The target is an HTH TetR-type domain-containing protein, from a family of bacterial transcriptional regulators. The site is mostly helical and mixes hydrophobic side chains with charged and polar ones.

Target sequence: MSPRMGITQEKIMDTAAAFVDEEGFSALTIATLSKRLNIRPPSLYNHVSGLHEIQAALAAKGLSMLCEEGMQVTEGLEKEEAVLAFARQYVQFVRTHPGLYEAAFSHMNEKEVRLAAERLVQFVQSIMSRFGVKEEEMTHVVRGLRSLLHGFGDISNKKGFQRKEQLEESVSYAVRLYITGVLQKEDLSI

The starting binder was a nanobody of 120 residues: QVQLVESGGGLVQAGGSLRLSCAASGSDINIYRMGWYRQAPGKQREVVATSTFSGTINYADSVKGRFTISRDNDKNTVDLQMNNLKPEDTADYYCRASVLTSPLDLDSYWGQGTQVTVSS

Here is the predicted structure of the unmutated complex.
Amino acid sequence: MSPRMGITQEKIMDTAAAFVDEEGFSALTIATLSKRLNIRPPSLYNHVSGLHEIQAALAAKGLSMLCEEGMQVTEGLEKEEAVLAFARQYVQFVRTHPGLYEAAFSHMNEKEVRLAAERLVQFVQSIMSRFGVKEEEMTHVVRGLRSLLHGFGDISNKKGFQRKEQLEESVSYAVRLYITGVLQKEDLSI
Amino acid sequence: QVQLVESGGGLVQAGGSLRLSCAASGSDINIYRMGWYRQAPGKQREVVATSTFSGTINYADSVKGRFTISRDNDKNTVDLQMNNLKPEDTADYYCRASVLTSPLDLDSYWGQGTQVTVSS
């Protein structure tokens, strides 16, 4: 017999997202999710084909949230300020949604995940293009920026920053130097 | 992985039309962002048109209204219809396929190019 309370796809996904942000992406199993939902595992299979489907949906959710939040914080901003706003939001996302962030790097072979990733990369590349990054350098510039922001978020999540300075100030400082260097490389012709 | 071969370039008078074709092999283009780029003598390579995995199309301002990109996943081709050609469209035209290997990280593959010359 089915449970007395209906479980929706939305409830499953919201619970899974909260679970991974709390316990880590690798801790998500059919058993741990069913326990959190207060249902039996067979009931969960009425809604999903298996763990892989849930994980792919979480990956797509993480990518979509990062993109949508980035678009919101950069709306109406120009060049340098748009890049800084995105960078600060990226680090904030890594810190507040570590499980969804970890999930976002998985299941890239799934159509749902690829579509979400494509929206994100188009958005980021549009910001960097309007800032002045040339097509030939775009991959390297974006790769460098992502690595920098990942480092700030990951080190922060592991309590690697012990000084009193606010992390946001350090992020802004590093990103300004990075993007200044990117544009000056073209001017130096070396 | 994916191999790209462009065709359809040549000499055309100003105001004329050409259709470029990019034939892909070794992988299905349905997972790729496809694009046409060009490089005029002495200039940097620039984007002309792109067609994303999801079907979103973008054009360079200099070609909007004159060029149309289209993809055919069944034939594994990406075409560029170029109308009302101008002498400044003279360039080597390149097909590019890009695929995401992780978020914000693209691998790119290029064809060898096809030359378009627009006279007078």

Numbering is sequential along each chain, not by an antibody scheme. Every structure and outcome here was computed, and none was measured in an assay.

## Mutant 1: S108D

Ser108, in the binder's CDR3, had no steady contact with the target. The S108D change greatly increased predicted affinity and was kept. Asp108 hydrogen-bonded to target Thr139, so the longer side chain probably reached a partner that serine could not.

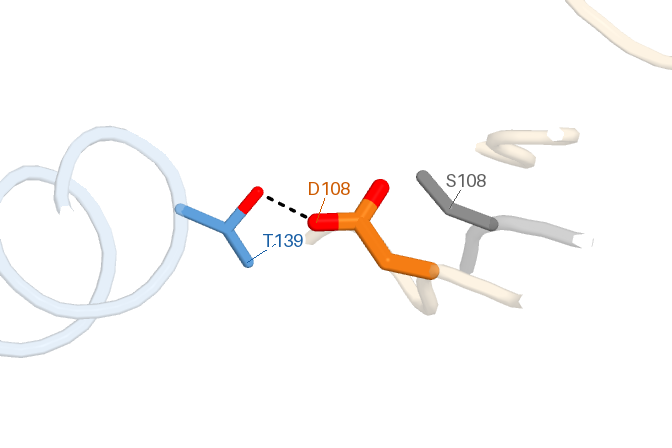
S108D beside target Thr139, with the old side chain gray, the new one orange and the target blue. Throughout, dashed lines are the polar contacts of just the one model drawn; the description keeps to bonds found in a majority of the models.

## Mutant 2: T52L

Thr52 in CDR2 lay against target Glu118 and hydrogen-bonded to it. The T52L mutant was predicted to bind more strongly than the best design so far, and replaced it. Leu52 rested on target Gln122, while binder Phe53 traded packing on target Glu118 for Lys111. Nonpolar packing may have suited this spot better than the hydrogen bond.

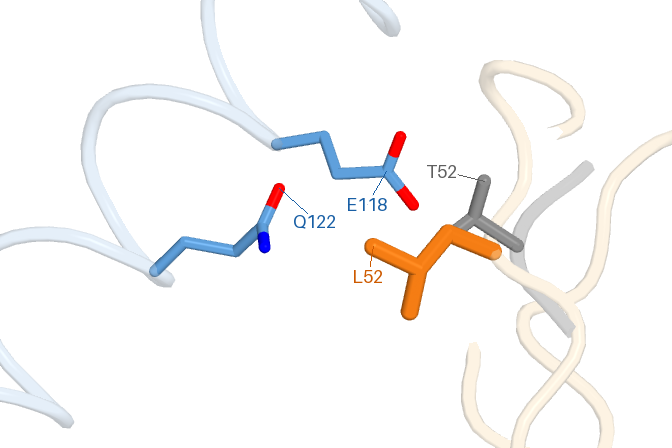
T52L with target Glu118 and Gln122.

## Mutant 3: I29L/P103I/D108N

Ile29 in CDR1 had no steady contact, Pro103 in CDR3 touched target Leu63, Ala104, Phe105 and Met108, and binder Asp108 bonded to Thr139. For I29L/P103I/D108N, computed affinity rose, and all three changes were carried forward.

Ile103 gave up Met108 but added target Tyr90 and Tyr101, with a backbone hydrogen bond to Arg146. Binder Leu104 gained target Phe86 and Tyr90, and Asn108 kept the Thr139 bond. Replacing the rigid proline plausibly let the loop settle among the aromatic rings, though that change was never tested alone.

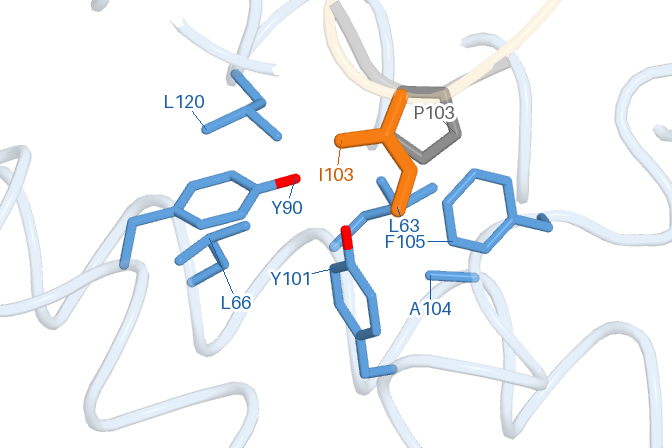
P103I among target Leu63, Tyr90, Tyr101, Ala104 and Phe105.

## Mutant 4: F53Q

Phe53 in CDR2 lay across target Arg114, Leu115 and Glu118. The F53Q change sharply decreased predicted affinity and was dropped. Gln53 only grazed Arg114 and Leu115, binder Ser54 lost a bond to Glu118, and Leu104 lost its aromatic partners. A flat ring probably covered these side chains' hydrocarbon portions better than a flexible amide.

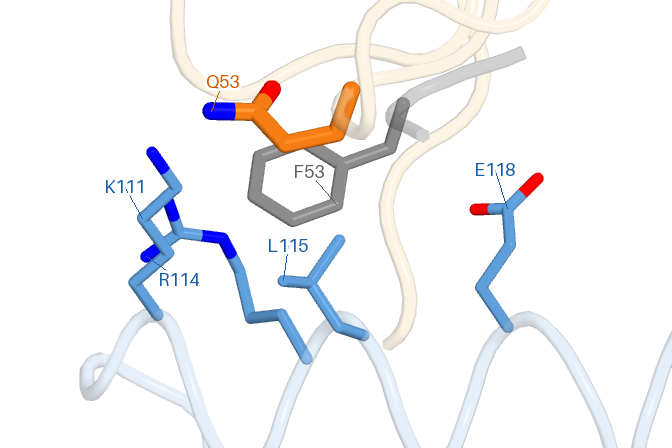
F53Q with target Lys111, Arg114, Leu115 and Glu118.

## Mutant 5: L29I

Binder Leu29 made no lasting contact, and L29I restored the original residue. The mutant was expected to bind about as strongly as the best design so far, so leucine stayed. Ile29 found no partner either, suggesting that the earlier triple change owed its gain to position 103, 108 or both.

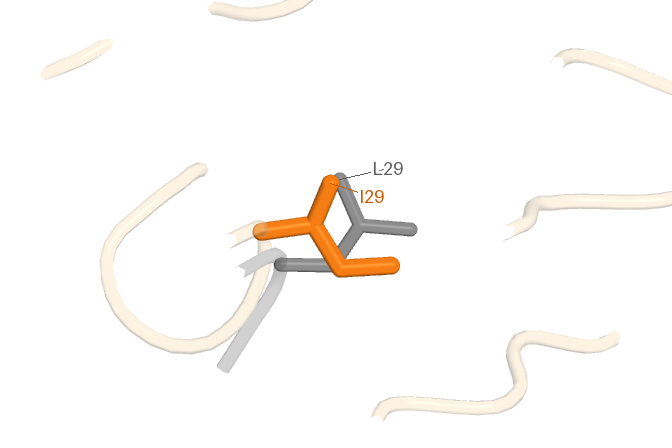
L29I, with no target residue close enough to draw.

## Mutant 6: L100F

Leu100 in CDR3 sat against target Met108, Ala117, Glu118 and Val121. With L100F, modelled affinity fell, and leucine was retained. Phe100 lost Met108, binder Arg33 switched from target Gln125 to Glu118, and binder Asp105 lost packing against target Arg143 and Arg146. The ring may have disturbed its surroundings without enough compensation.

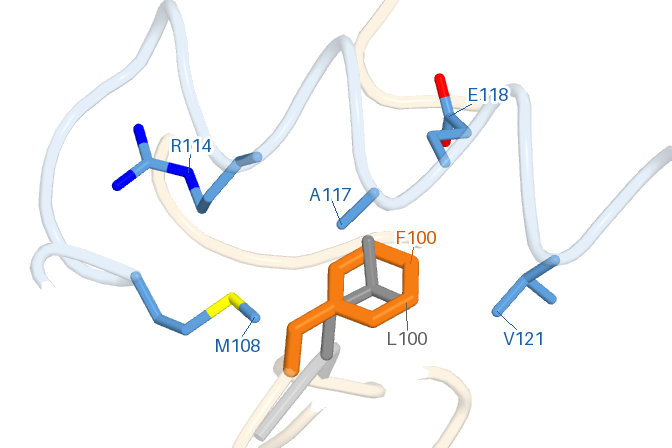
L100F with target Met108, Ala117, Glu118 and Val121.

## Mutant 7: S54L

Ser54 in CDR2 held target Glu118 through backbone and side-chain hydrogen bonds. The S54L change greatly decreased predicted affinity and was discarded. The mutant could not be placed reliably, leaving no contacts to interpret. Leucine lacks the hydroxyl and adds bulk, and either could have been responsible.

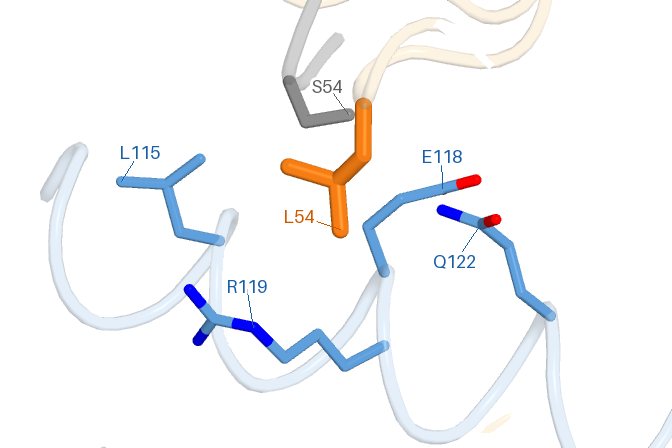
S54L with target Leu115, Glu118, Arg119 and Gln122.

## Mutant 8: L104P

Binder Leu104 nestled among target Phe86, Tyr90, Leu120, Val121, Val124, Val142 and Arg146. The L104P mutant was predicted to bind far less strongly and was set aside. No trustworthy pose emerged. Proline would probably underfill this largely hydrophobic pocket and constrain the loop's backbone.

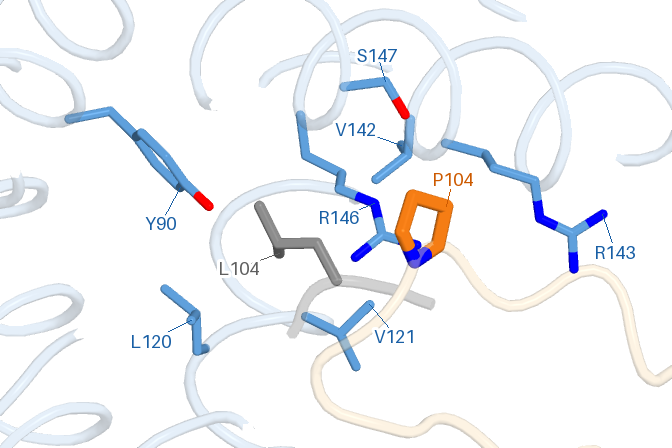
L104P laid onto the earlier pose, near target Tyr90, Leu120, Val121, Val142 and Arg146.

## Mutant 9: L104I

L104I replaced the same pocket-filling leucine with its isomer. Computed affinity fell steeply, so Leu104 remained. Again the binding arrangement was uncertain. Because size and hydrophobicity hardly changed, shape was the likely cause: isoleucine branches closer to the backbone.

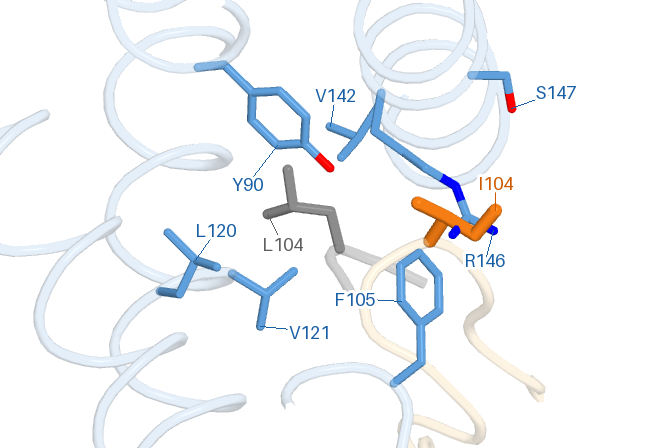
L104I laid onto the earlier pose, near target Tyr90, Phe105, Leu120, Val121 and Val142.

## Mutant 10: L52H

In the best design so far, binder Leu52 only brushed target Glu118 and Gln122. The L52H change markedly decreased predicted affinity and was not kept. His52 hydrogen-bonded to Glu118, and binder Arg33 left Gln125 for a salt bridge to the same glutamate. Binder Ser54 lost a bond there, so histidine may have displaced a more useful arrangement.

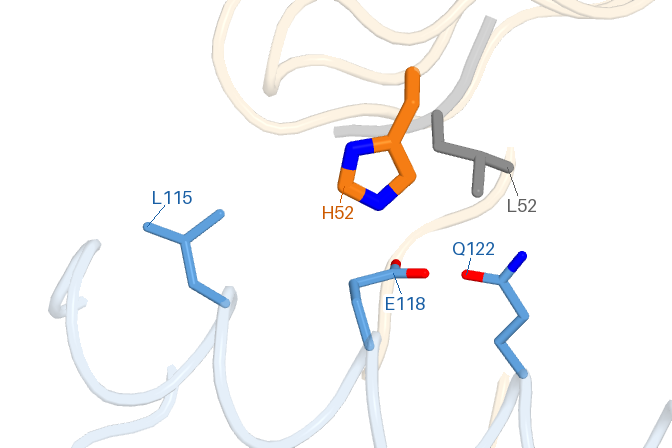
L52H with target Leu115, Glu118 and Gln122.

## Mutant 11: I103E

Binder Ile103 contacted target Leu63, Tyr90, Tyr101, Ala104 and Phe105. The I103E mutant was expected to bind much more weakly and was dropped. It had no dependable pose, but burying a carboxylate among those residues would presumably carry a heavy desolvation cost.

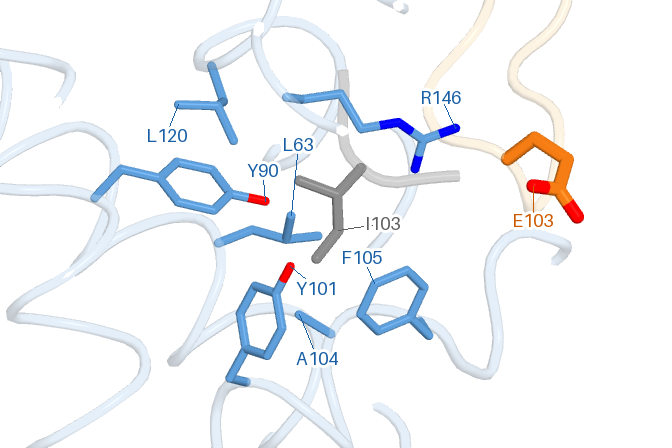
I103E laid onto the earlier pose, near target Leu63, Tyr90, Tyr101, Ala104 and Phe105.

## Mutant 12: N108H

Binder Asn108 hydrogen-bonded to target Thr139. For N108H, modelled affinity fell, and asparagine stayed. His108 kept the bond and added packing, but binder Ile103 lost target Tyr90, and Leu104 lost both Phe86 and Tyr90. The larger side chain may have shifted CDR3 in the pocket.

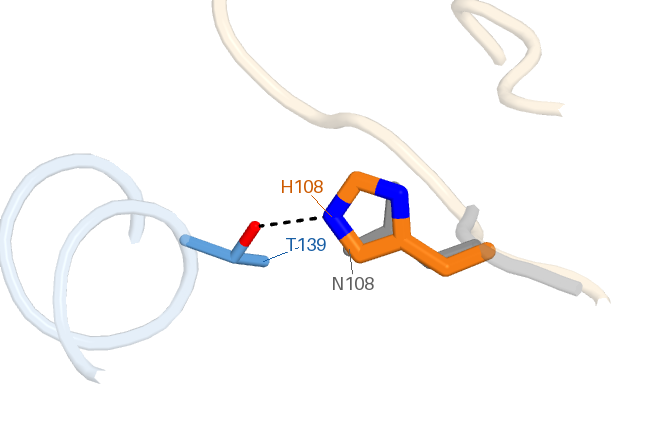
N108H beside target Thr139.

## Mutant 13: L100Y

Binder Leu100 still lay against target Met108, Ala117, Glu118 and Val121. The L100Y change increased predicted affinity and was carried forward. Tyr100 touched the same residues as phenylalanine had, but also hydrogen-bonded to Glu118. Since the bare ring had fared worse than leucine, the hydroxyl probably made the difference.

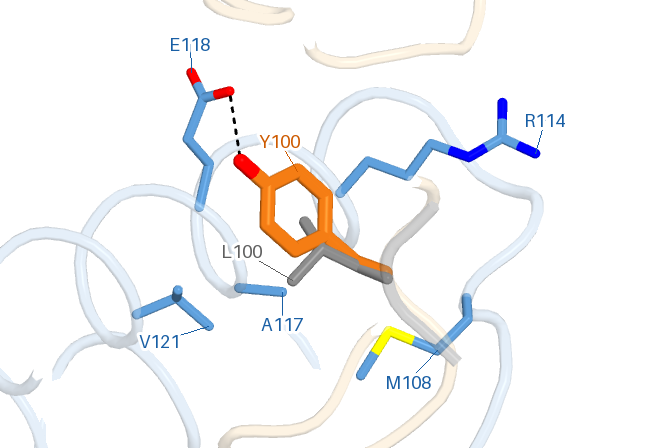
L100Y with target Met108, Ala117, Glu118 and Val121.

## Mutant 14: S54T

Binder Ser54 retained its hydrogen bonds to target Glu118. The S54T mutant was predicted to bind far less strongly than the best design so far and was discarded. Thr54 leaned on target Leu115 instead, and binder Phe53 lost its backbone bond to Glu118. The extra methyl group apparently spoiled the loop's fit around the glutamate.

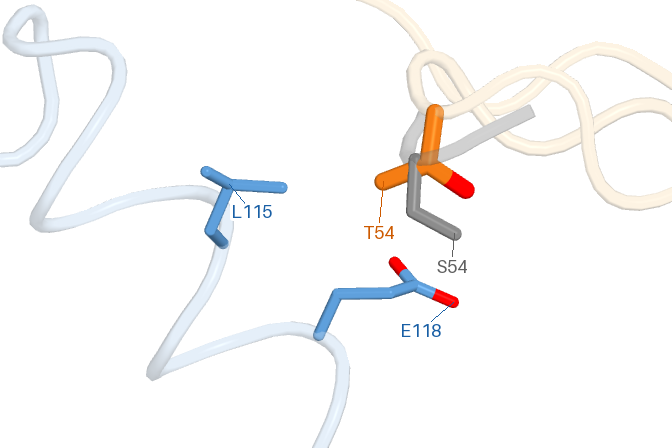
S54T with target Leu115 and Glu118.

## Mutant 15: Y100E

Binder Tyr100 covered target Ala117 and Val121 and bonded to Glu118. With Y100E, computed affinity fell, so tyrosine was retained. Glu100 lost Val121 and the hydrogen bond, and placed its negative charge close to Glu118. Repulsion and reduced packing probably both contributed.

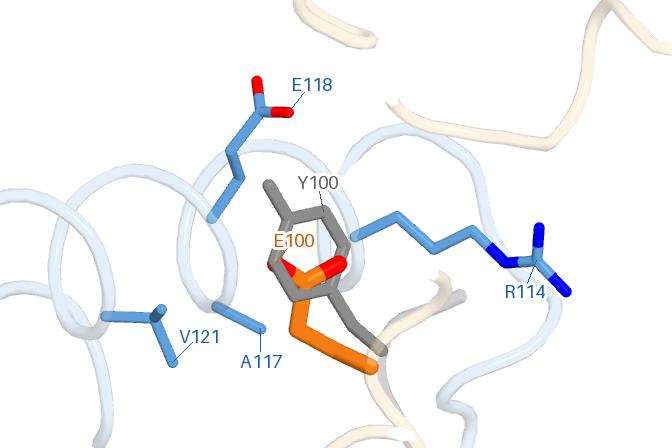
Y100E with target Arg114, Ala117, Glu118 and Val121.

## The final design

The best design overall was mutant 13, carrying I29L/T52L/L100Y/P103I/S108N, and it was predicted to bind far more strongly than the starting nanobody.

Final sequence: QVQLVESGGGLVQAGGSLRLSCAASGSDLNIYRMGWYRQAPGKQREVVATSLFSGTINYADSVKGRFTISRDNDKNTVDLQMNNLKPEDTADYYCRASVYTSILDLDNYWGQGTQVTVSS

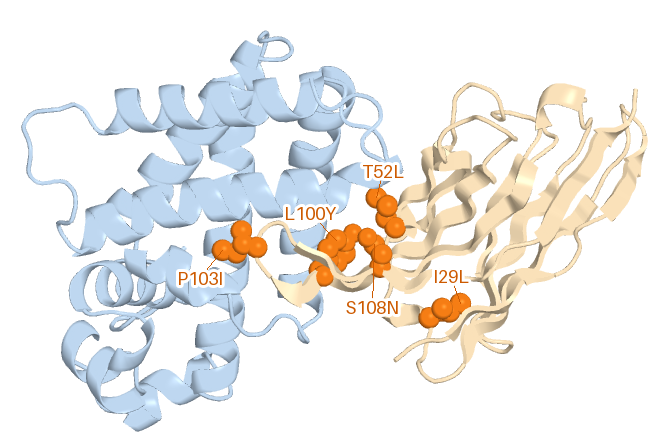
The final complex, with the target pale blue, the binder pale orange and the changed side chains as orange spheres.

## What the target wants

The predictions favored a hydrophobic CDR3 anchor, with Ile103 against the target's aromatic patch and Leu104 in the adjoining pocket. Around it they favored a compact hydrogen-bonding residue, Asn or Asp, at binder position 108. Salt bridges from binder Arg96 to target Glu135, and from binder Asp105 to target Arg143 and Arg146, were also modelled but never tested.

Around target Glu118, they favored a binder with serine at 54 and tyrosine at 100 as hydrogen-bond donors, supported by phenylalanine at 53 and leucine at 52.

They disfavored glutamate at binder positions 100 and 103, a bare phenyl ring at 100, proline or isoleucine at 104, glutamine at 53, histidine at 52 or 108, and added bulk at 54. At 54 and 104, even conservative changes carried a large predicted cost.